The site on this WapI family immunity protein from Burkholderiales posed a problem of mixed chemistry. Its strands and loops present aromatic and aliphatic side chains alongside acids, an arginine and exposed backbone. A binder has to cover the greasy parts without leaving the polar groups between them short of partners.

Target sequence: MTIGTSRVRLHSGLRFSDHDCFLEVDGSVEDDPSLQSCGDARLIVRIQSNGYSGQATAWVHGEDLLRFREELASLNASLRGKAGLSSMSPGVLAIEVLSVSSRGHVAVQGSIGGQLYGENAMFWHSVSFGFEFEQSQLEQATRASWLQGDAA

Starting design, a 71-residue minibinder: MEKLIKKLFERLEDPHIQAVEYEGSLYAEVESEGKAAFFLVDKDLEVMHIMSDSKEFQKRVLEVIEEAKNQ

Predicted starting complex, target first:
Amino acid sequence: MTIGTSRVRLHSGLRFSDHDCFLEVDGSVEDDPSLQSCGDARLIVRIQSNGYSGQATAWVHGEDLLRFREELASLNASLRGKAGLSSMSPGVLAIEVLSVSSRGHVAVQGSIGGQLYGENAMFWHSVSFGFEFEQSQLEQATRASWLQGDAA
Amino acid sequence: MEKLIKKLFERLEDPHIQAVEYEGSLYAEVESEGKAAFFLVDKDLEVMHIMSDSKEFQKRVLEVIEEAKNQ
């Protein structure tokens, strides 16, 4: 139904999955050239990994998006190396997509987190994730709309 | 930095604040009334970066930062 096709076509974000594990990242890039933030993105990250799950918003620099795109494209082409993306805020988002064998096996790992402020205390929360996935998913991930840099 | 956090709680409607101090700077995400903003300020509360899903909310947050800087 439109669900299957629209999941692929309407899911303009990045997705890696294996069995019950997944990482989904949707993004919204600031494209107003009059703003200092032009090219930067707000990402909504959802993860499920080995019984752990979470969701967070992360803000990333446009330079980091471009570097991640280049690294991910290189990983897709060679099945060697790694691609990393981190949030502006330290510790809020870290994603690493990497080769884990000389035979083209790939994995994704990382974490989401944040330090919540109350009026009288602060609390750190975090969830880590990691799983191997079929390398064929790399090509679709390189096409995530927020990675294309159209707003830059 | 604690002065800015207190001012955010004072001026915004029931805010949700996540922030990290790193190398003298504060990286913060603030949500209030269904709007969100991210900002980075240095030790003198000079705004190095700001981004929001609402230009009105961004302006509001900048006003709070300026109040904290001047007090």

All structures and binding changes described here came from computational prediction, and none was measured at the bench.

In the starting model, the binder's first strand paired with the target backbone at Gln115 and Tyr117, while its first helix lay against Tyr117. The other binder strands faced the target's Met88 to Pro90 loop and the region around Trp59, Asp40 and Arg42. Each candidate was built on, and compared with, the best design so far, called the working design. Changes always refer to binder positions.

The first candidate combined H16I, A37W and F38V, and gave a large predicted loss. Binder His16 had rested on the target's Leu116, while in the third strand Phe38 had covered target Trp59 and Met88, and Ala37 had grazed Trp59. No reliable pose emerged. Removing one ring and inserting a larger one next door may have spoiled the fit, but the three effects could not be separated.

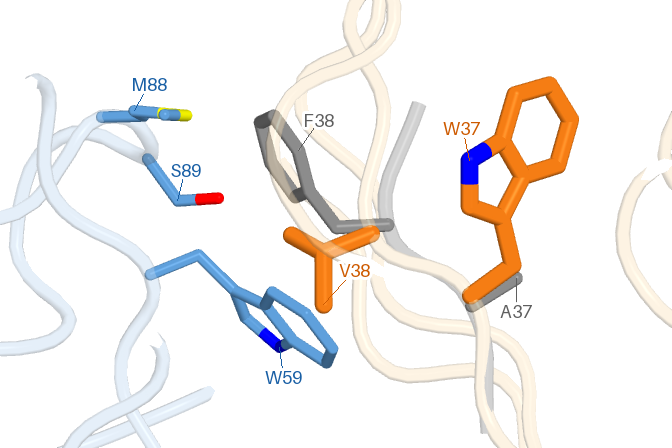
F38V and A37W laid onto the earlier pose near Trp59, Met88 and Ser89, with old side chains gray, new ones orange and target residues blue. Only one of the repeated predictions is pictured each time, with dashes for its possible hydrogen bonds; only those that persist from model to model count as bonds in the text.

M51Q, in the fourth strand, was predicted to be deleterious. The methionine had packed against the target's Ser37, Asp40, Ala41 and Trp59, whereas glutamine hydrogen-bonded to target Ser28 and Arg42. Those bonds apparently did not repay the lost packing, perhaps because an amide already has good partners in water.

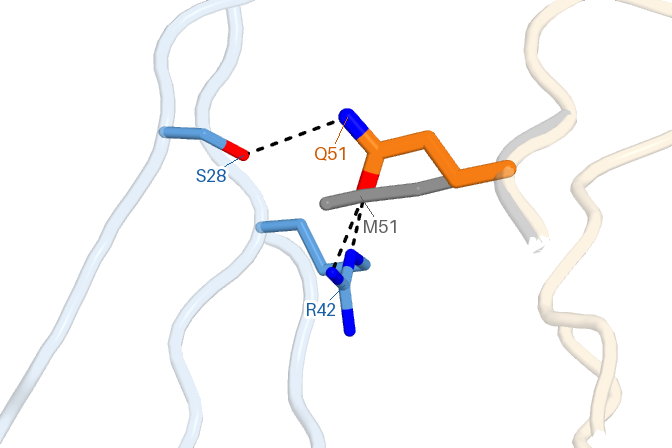
M51Q with target Ser28 and Arg42, the old binder laid onto the new pose.

The calculation strongly disfavored F9D, I17S and A36I together. Binder Phe9, in the first helix, had covered the target's Tyr117, Gly118 and Glu119, and Ile17 had both packed on Tyr117 and bonded to its backbone. Neither replacement held a steady contact, and neighboring binder residues lost their packing on Leu116 and Tyr117. Position 36 stayed marginal. Two polar groups probably suited this hydrophobic patch poorly.

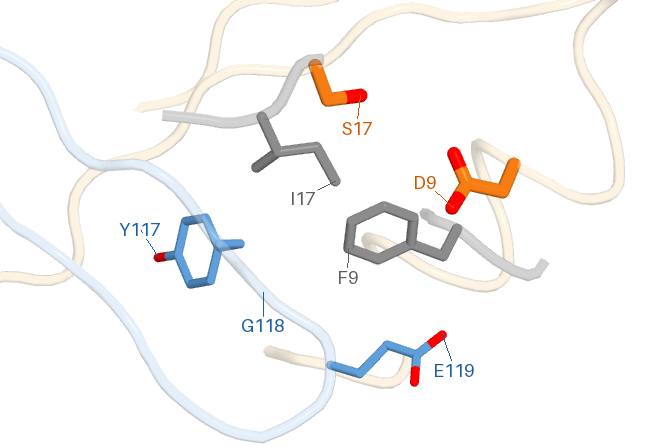
F9D and I17S beside target Tyr117, Gly118 and Glu119.

V20I brought a predicted gain. The valine, in the first strand, had only brushed the target's Pro90, Gln115 and Trp124, but isoleucine packed against Trp124. One extra carbon seems to have closed a gap while preserving the branched shape that suits a strand. This candidate became the working design.

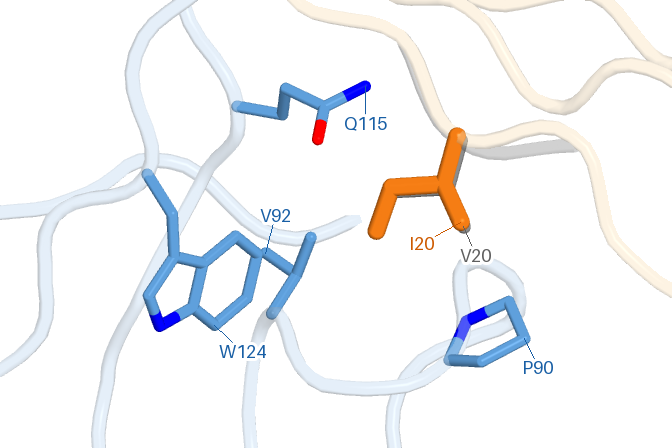
V20I among target Pro90, Val92, Gln115 and Trp124.

Combining F9A, Y27K and E29Q was predicted to be highly deleterious. Binder Tyr27 had lain across the target's Met88, Ser89 and Pro90, and Glu29, also in the second strand, now touched target Thr57 and Trp59 and hydrogen-bonded to the latter. With both changed and the Phe9 ring removed, the complex could not be modelled confidently, leaving the cause unresolved.

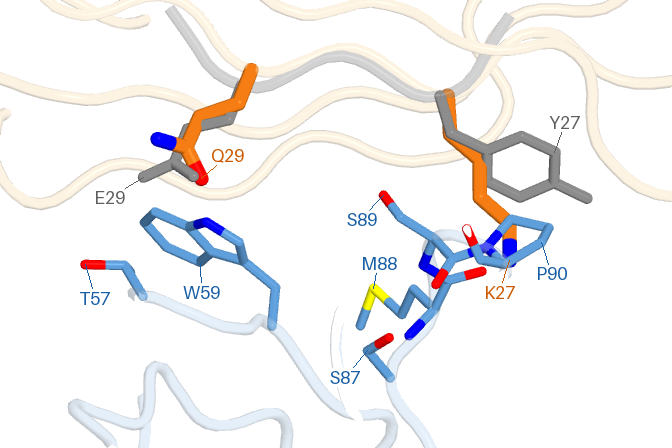
Y27K and E29Q laid onto the earlier pose near target Thr57, Trp59 and Ser87 to Pro90.

Y27S alone produced a large predicted loss. Serine hydrogen-bonded to the target's Ser89 but gave up the ring's packing across that loop. Bonds from other binder residues to target Gln115, Trp59 and Arg42 also disappeared. The broad tyrosine face therefore seemed to help seat the whole binder, which one small polar group could not do.

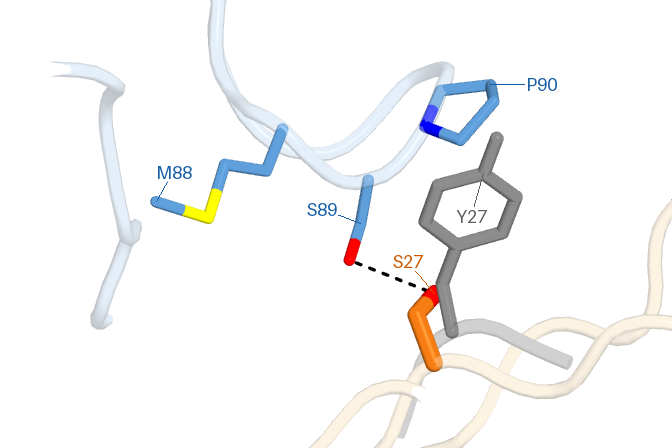
Y27S against target Met88, Ser89 and Pro90.

M48Q was predicted to be neutral. Binder Met48, in the fourth strand, had made a backbone hydrogen bond to the target's Gln36, and glutamine kept no steady contact. The bond from binder Glu29 to target Trp59 went too, suggesting that neither was essential here. The working design retained methionine.

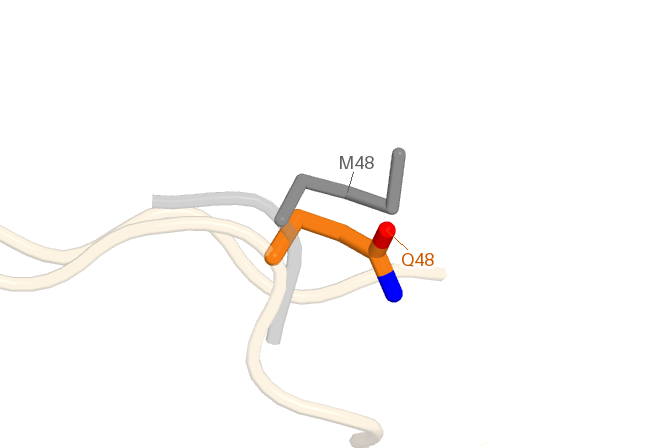
M48Q, with no target residue near enough to be drawn.

A candidate carrying I5F, E29I and F38Y was heavily disfavored by the calculation. Binder Ile5 had packed on the target's Tyr117, and Glu29 and Phe38 had both met Trp59. There was no dependable pose to inspect. Crowding at positions 5 and 38, or the missing carboxylate at 29, could each have contributed.

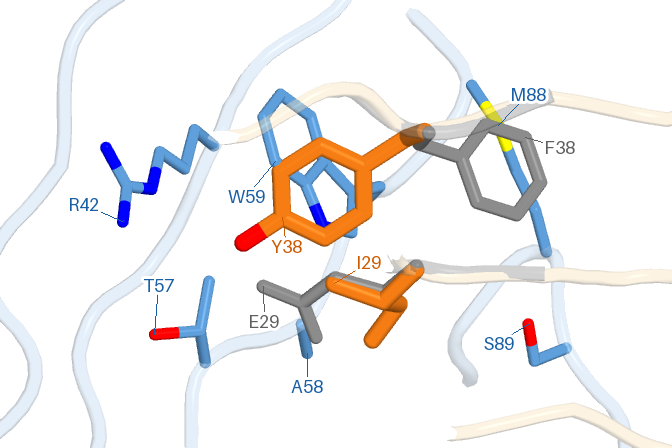
F38Y and E29I laid onto the earlier pose near target Arg42, Thr57 to Trp59, Met88 and Ser89.

H16L, I17A and Q18R, consecutive changes in the first strand, led to a large predicted loss. Leucine only skimmed the target's Leu116, where histidine had packed. Alanine kept the backbone bond to target Tyr117 without the side-chain packing, and arginine preserved glutamine's contacts with Gln115 and Leu116. Hydrogen bonds from binder Ala19 and Glu29 were also lost. Strand pairing may need side-chain support, although no single change was isolated.

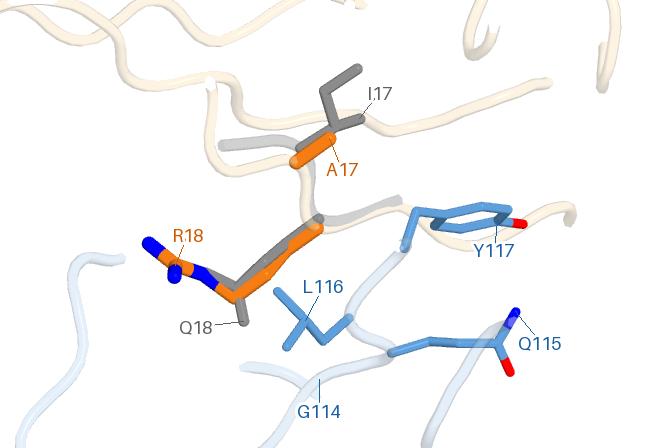
Q18R and I17A along target Gly114 to Tyr117.

The calculation disfavored I5W, in the first helix. Tryptophan still packed on the target's Tyr117, but binder Phe9 no longer did, and binder Ala19 lost a hydrogen bond to target Gln115. The bulky indole apparently held its own contact at its neighbors' expense.

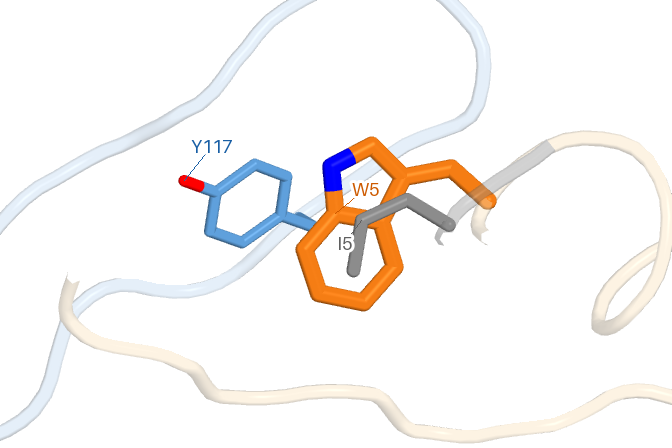
I5W beside target Tyr117.

With H49S came a predicted loss. The histidine, in the fourth strand, had packed on the target's Ser37 and Met88 and hydrogen-bonded to its Asp40. Serine bonded to target Glu30 instead, in a shifted pose that gained contacts with Val92, Trp59 and Arg42 but lost others with Gln115 and Pro90. A ring that both packs and donates a hydrogen bond may have helped fix the binder's position.

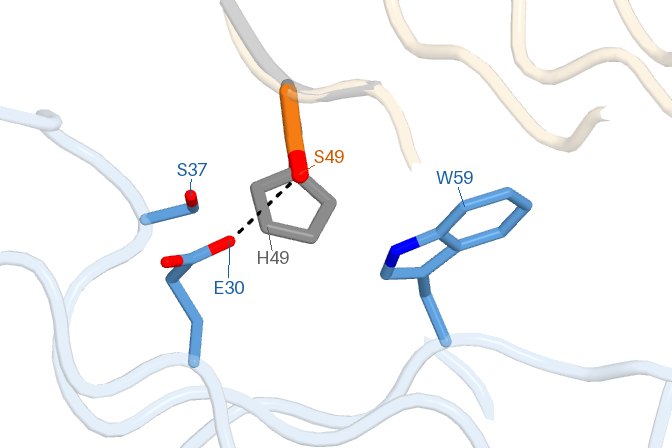
H49S with target Glu30, Ser37 and Trp59, the old binder laid onto the new pose.

E29M was predicted to be deleterious. Methionine stayed against the target's Trp59 but lost glutamate's hydrogen bond to it and the contact with Thr57. A carboxylate is a good acceptor for an indole NH, which may explain the preference. That bond had vanished without cost in M48Q, however, so it was probably not the whole reason.

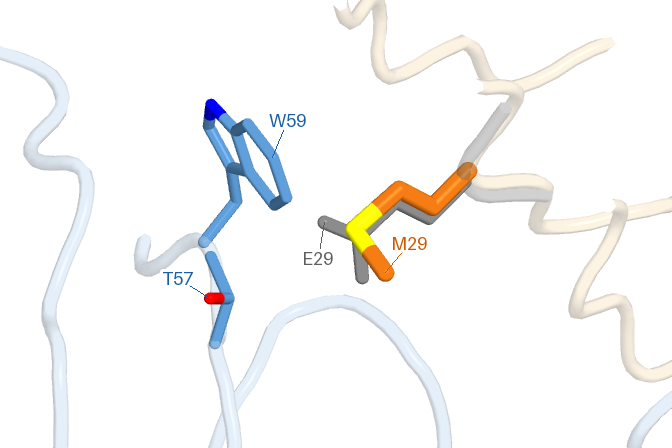
E29M near target Thr57 and Trp59.

Together, I17N, I50F and D53G were strongly disfavored by the calculation. Binder Ile17 had engaged the target's Tyr117, Ile50 had lightly touched its Ser37, and Asp53 had formed a salt bridge with its Arg42. The candidate had no trustworthy pose. Losing hydrophobic cover on Tyr117 was one plausible cause among several.

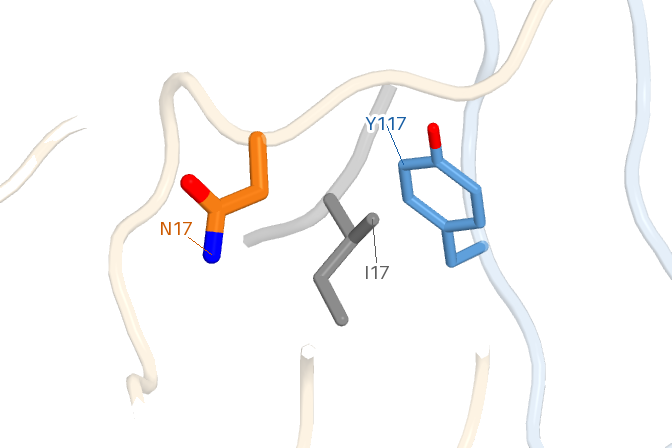
I17N beside target Tyr117.

D53F, in the loop after the fourth strand, was predicted to be beneficial. It traded the salt bridge to the target's Arg42 for packing along target Ser28, Val29 and Glu30, while binder Glu29 took up a salt bridge with Arg42. The ring thus seemed to add buried surface without leaving the arginine unpaired. The change joined V20I in the working design.

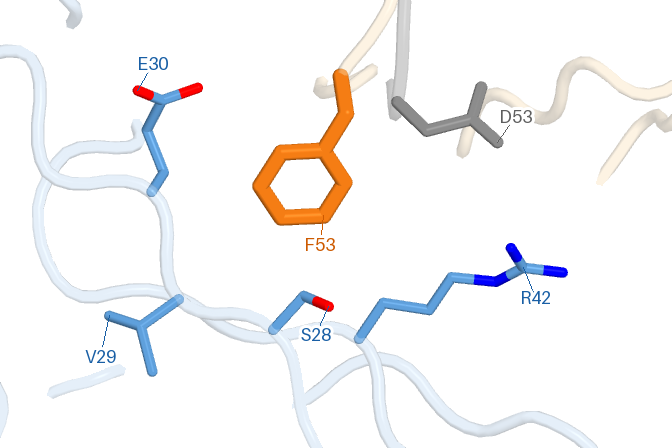
D53F with target Ser28, Val29, Glu30 and Arg42.

S32D, M51Y and K55E gave a large predicted loss. Binder position 32 had no steady contact before or after. Tyrosine reached the target's Arg42 and Trp59 but lacked methionine's packing on Ser37, Asp40 and Ala41, and reversing the charge of Lys55, in the second helix, removed a salt bridge to target Asp32. Hydrogen bonds to target Gln115 and Asp40 also went. Either the rigid ring or added negative charge near an acidic surface could have been responsible.

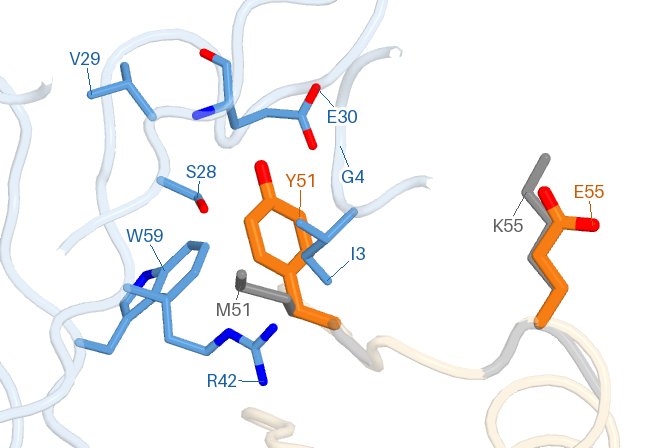
M51Y and K55E near target Ile3, Gly4, Ser28 to Glu30, Arg42 and Trp59, the old binder laid onto the new pose.

F53R was predicted to be strongly deleterious. Arginine replaced the ring's packing on the target's Ser28 to Glu30 with a hydrogen bond to Ser28. It also put positive charge near target Arg42, which might explain why it suited the position so poorly.

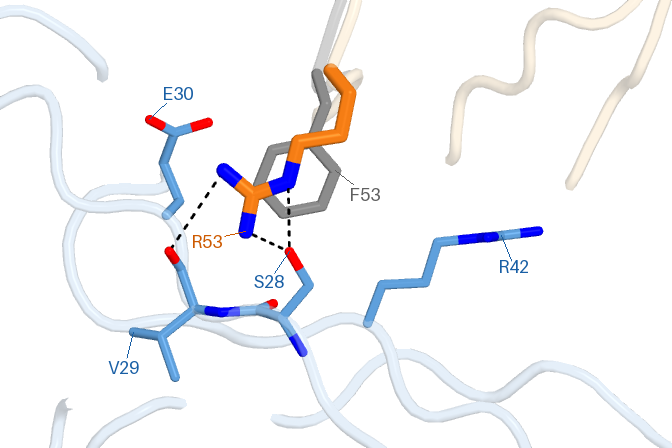
F53R with target Ser28, Val29, Glu30 and Arg42.

A large predicted loss followed from F9K, A19L and Y27H. Lysine kept none of phenylalanine's contacts, and histidine engaged only Ser89 of the target loop that tyrosine had spanned. Binder Ala19 had paired with the target's Gln115 and packed on Tyr117, but leucine hardly reached Gln115. Binder His16 and Ile17 lost their contacts too, so the strand pairing appeared to have come apart, possibly through crowding at position 19.

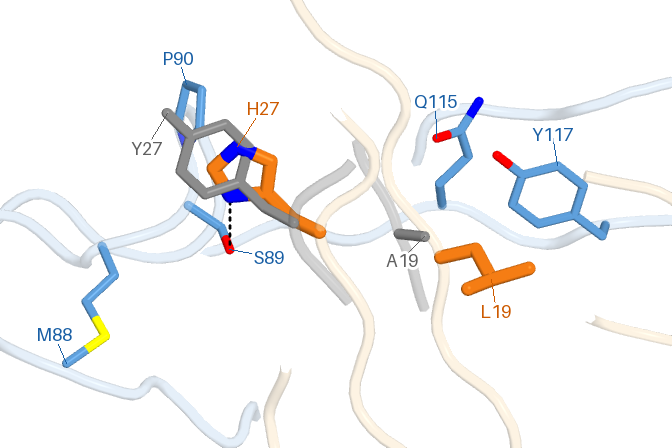
Y27H and A19L near target Met88 to Pro90, Gln115 and Tyr117.

The calculation favored E29D, L40I and H49Y in combination. Aspartate kept the hydrogen bond and packing with the target's Trp59, though not the contacts with Arg42 and Thr57. Tyrosine reproduced histidine's packing on target Gln36, Ser37 and Met88 and its bond to Asp40. Binder position 40 had no steady target contact in either form. These contacts did not explain the gain, and no one change could be credited. All three entered the working design.

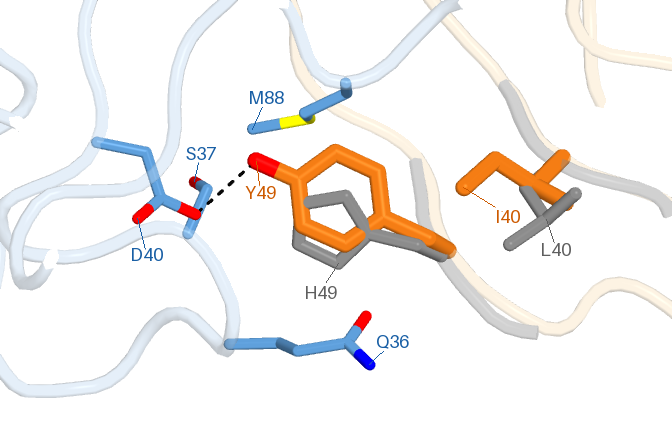
H49Y and L40I with target Gln36, Ser37, Asp40 and Met88.

For F9I, the calculation showed essentially no change. Isoleucine packed on the target's Glu119 but no longer on Tyr117 or Gly118, suggesting that an aromatic ring was not required here. The working design kept phenylalanine.

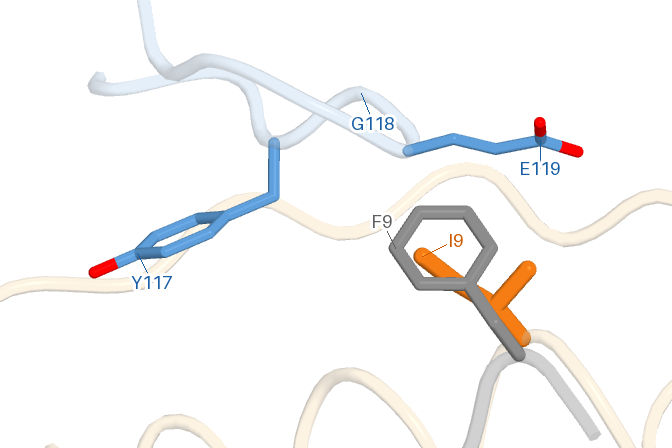
F9I beside target Tyr117, Gly118 and Glu119.

The best design overall carried V20I, E29D, L40I, H49Y and D53F. It showed a large predicted gain over the start and had a confidently modelled interface, in which binder Glu31 paired with target Arg42 and binder Lys55 with target Glu30.

Final design: MEKLIKKLFERLEDPHIQAIEYEGSLYADVESEGKAAFFIVDKDLEVMYIMSFSKEFQKRVLEVIEEAKNQ

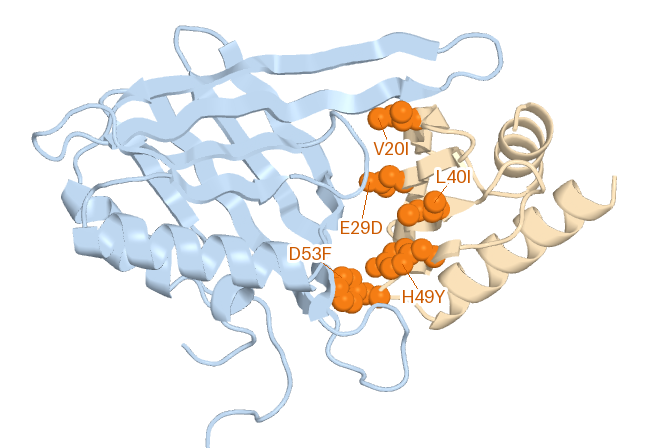
The whole final complex, with the target pale blue, the binder pale orange and side chains that differ from the start as orange spheres.

The predictions favor a binder that pairs its first strand with the target's Gln115 and Tyr117 and surrounds that pairing with well-fitted hydrophobic side chains. Isoleucine suited binder position 20 against target Trp124 and outperformed tryptophan at position 5, while position 9 accepted phenylalanine or isoleucine. Binder Ile17, Ala19 and Phe38 also look worth keeping, although they were only changed in combinations.

Across the rest of the interface, the predictions favor tyrosine at binder position 27 over the target's Met88 to Pro90 loop, flexible methionine at 51, and phenylalanine at 53 along target Ser28 to Glu30. They also support a hydrogen-bonding ring at 49 facing target Asp40, an acid at 29 beside target Trp59, and an acidic partner for target Arg42. They argue against extra bulk at position 5, positive charge at 53, and above all giving up broad packing for isolated hydrogen bonds, a trade that brought predicted losses at positions 27, 49, 51 and 53.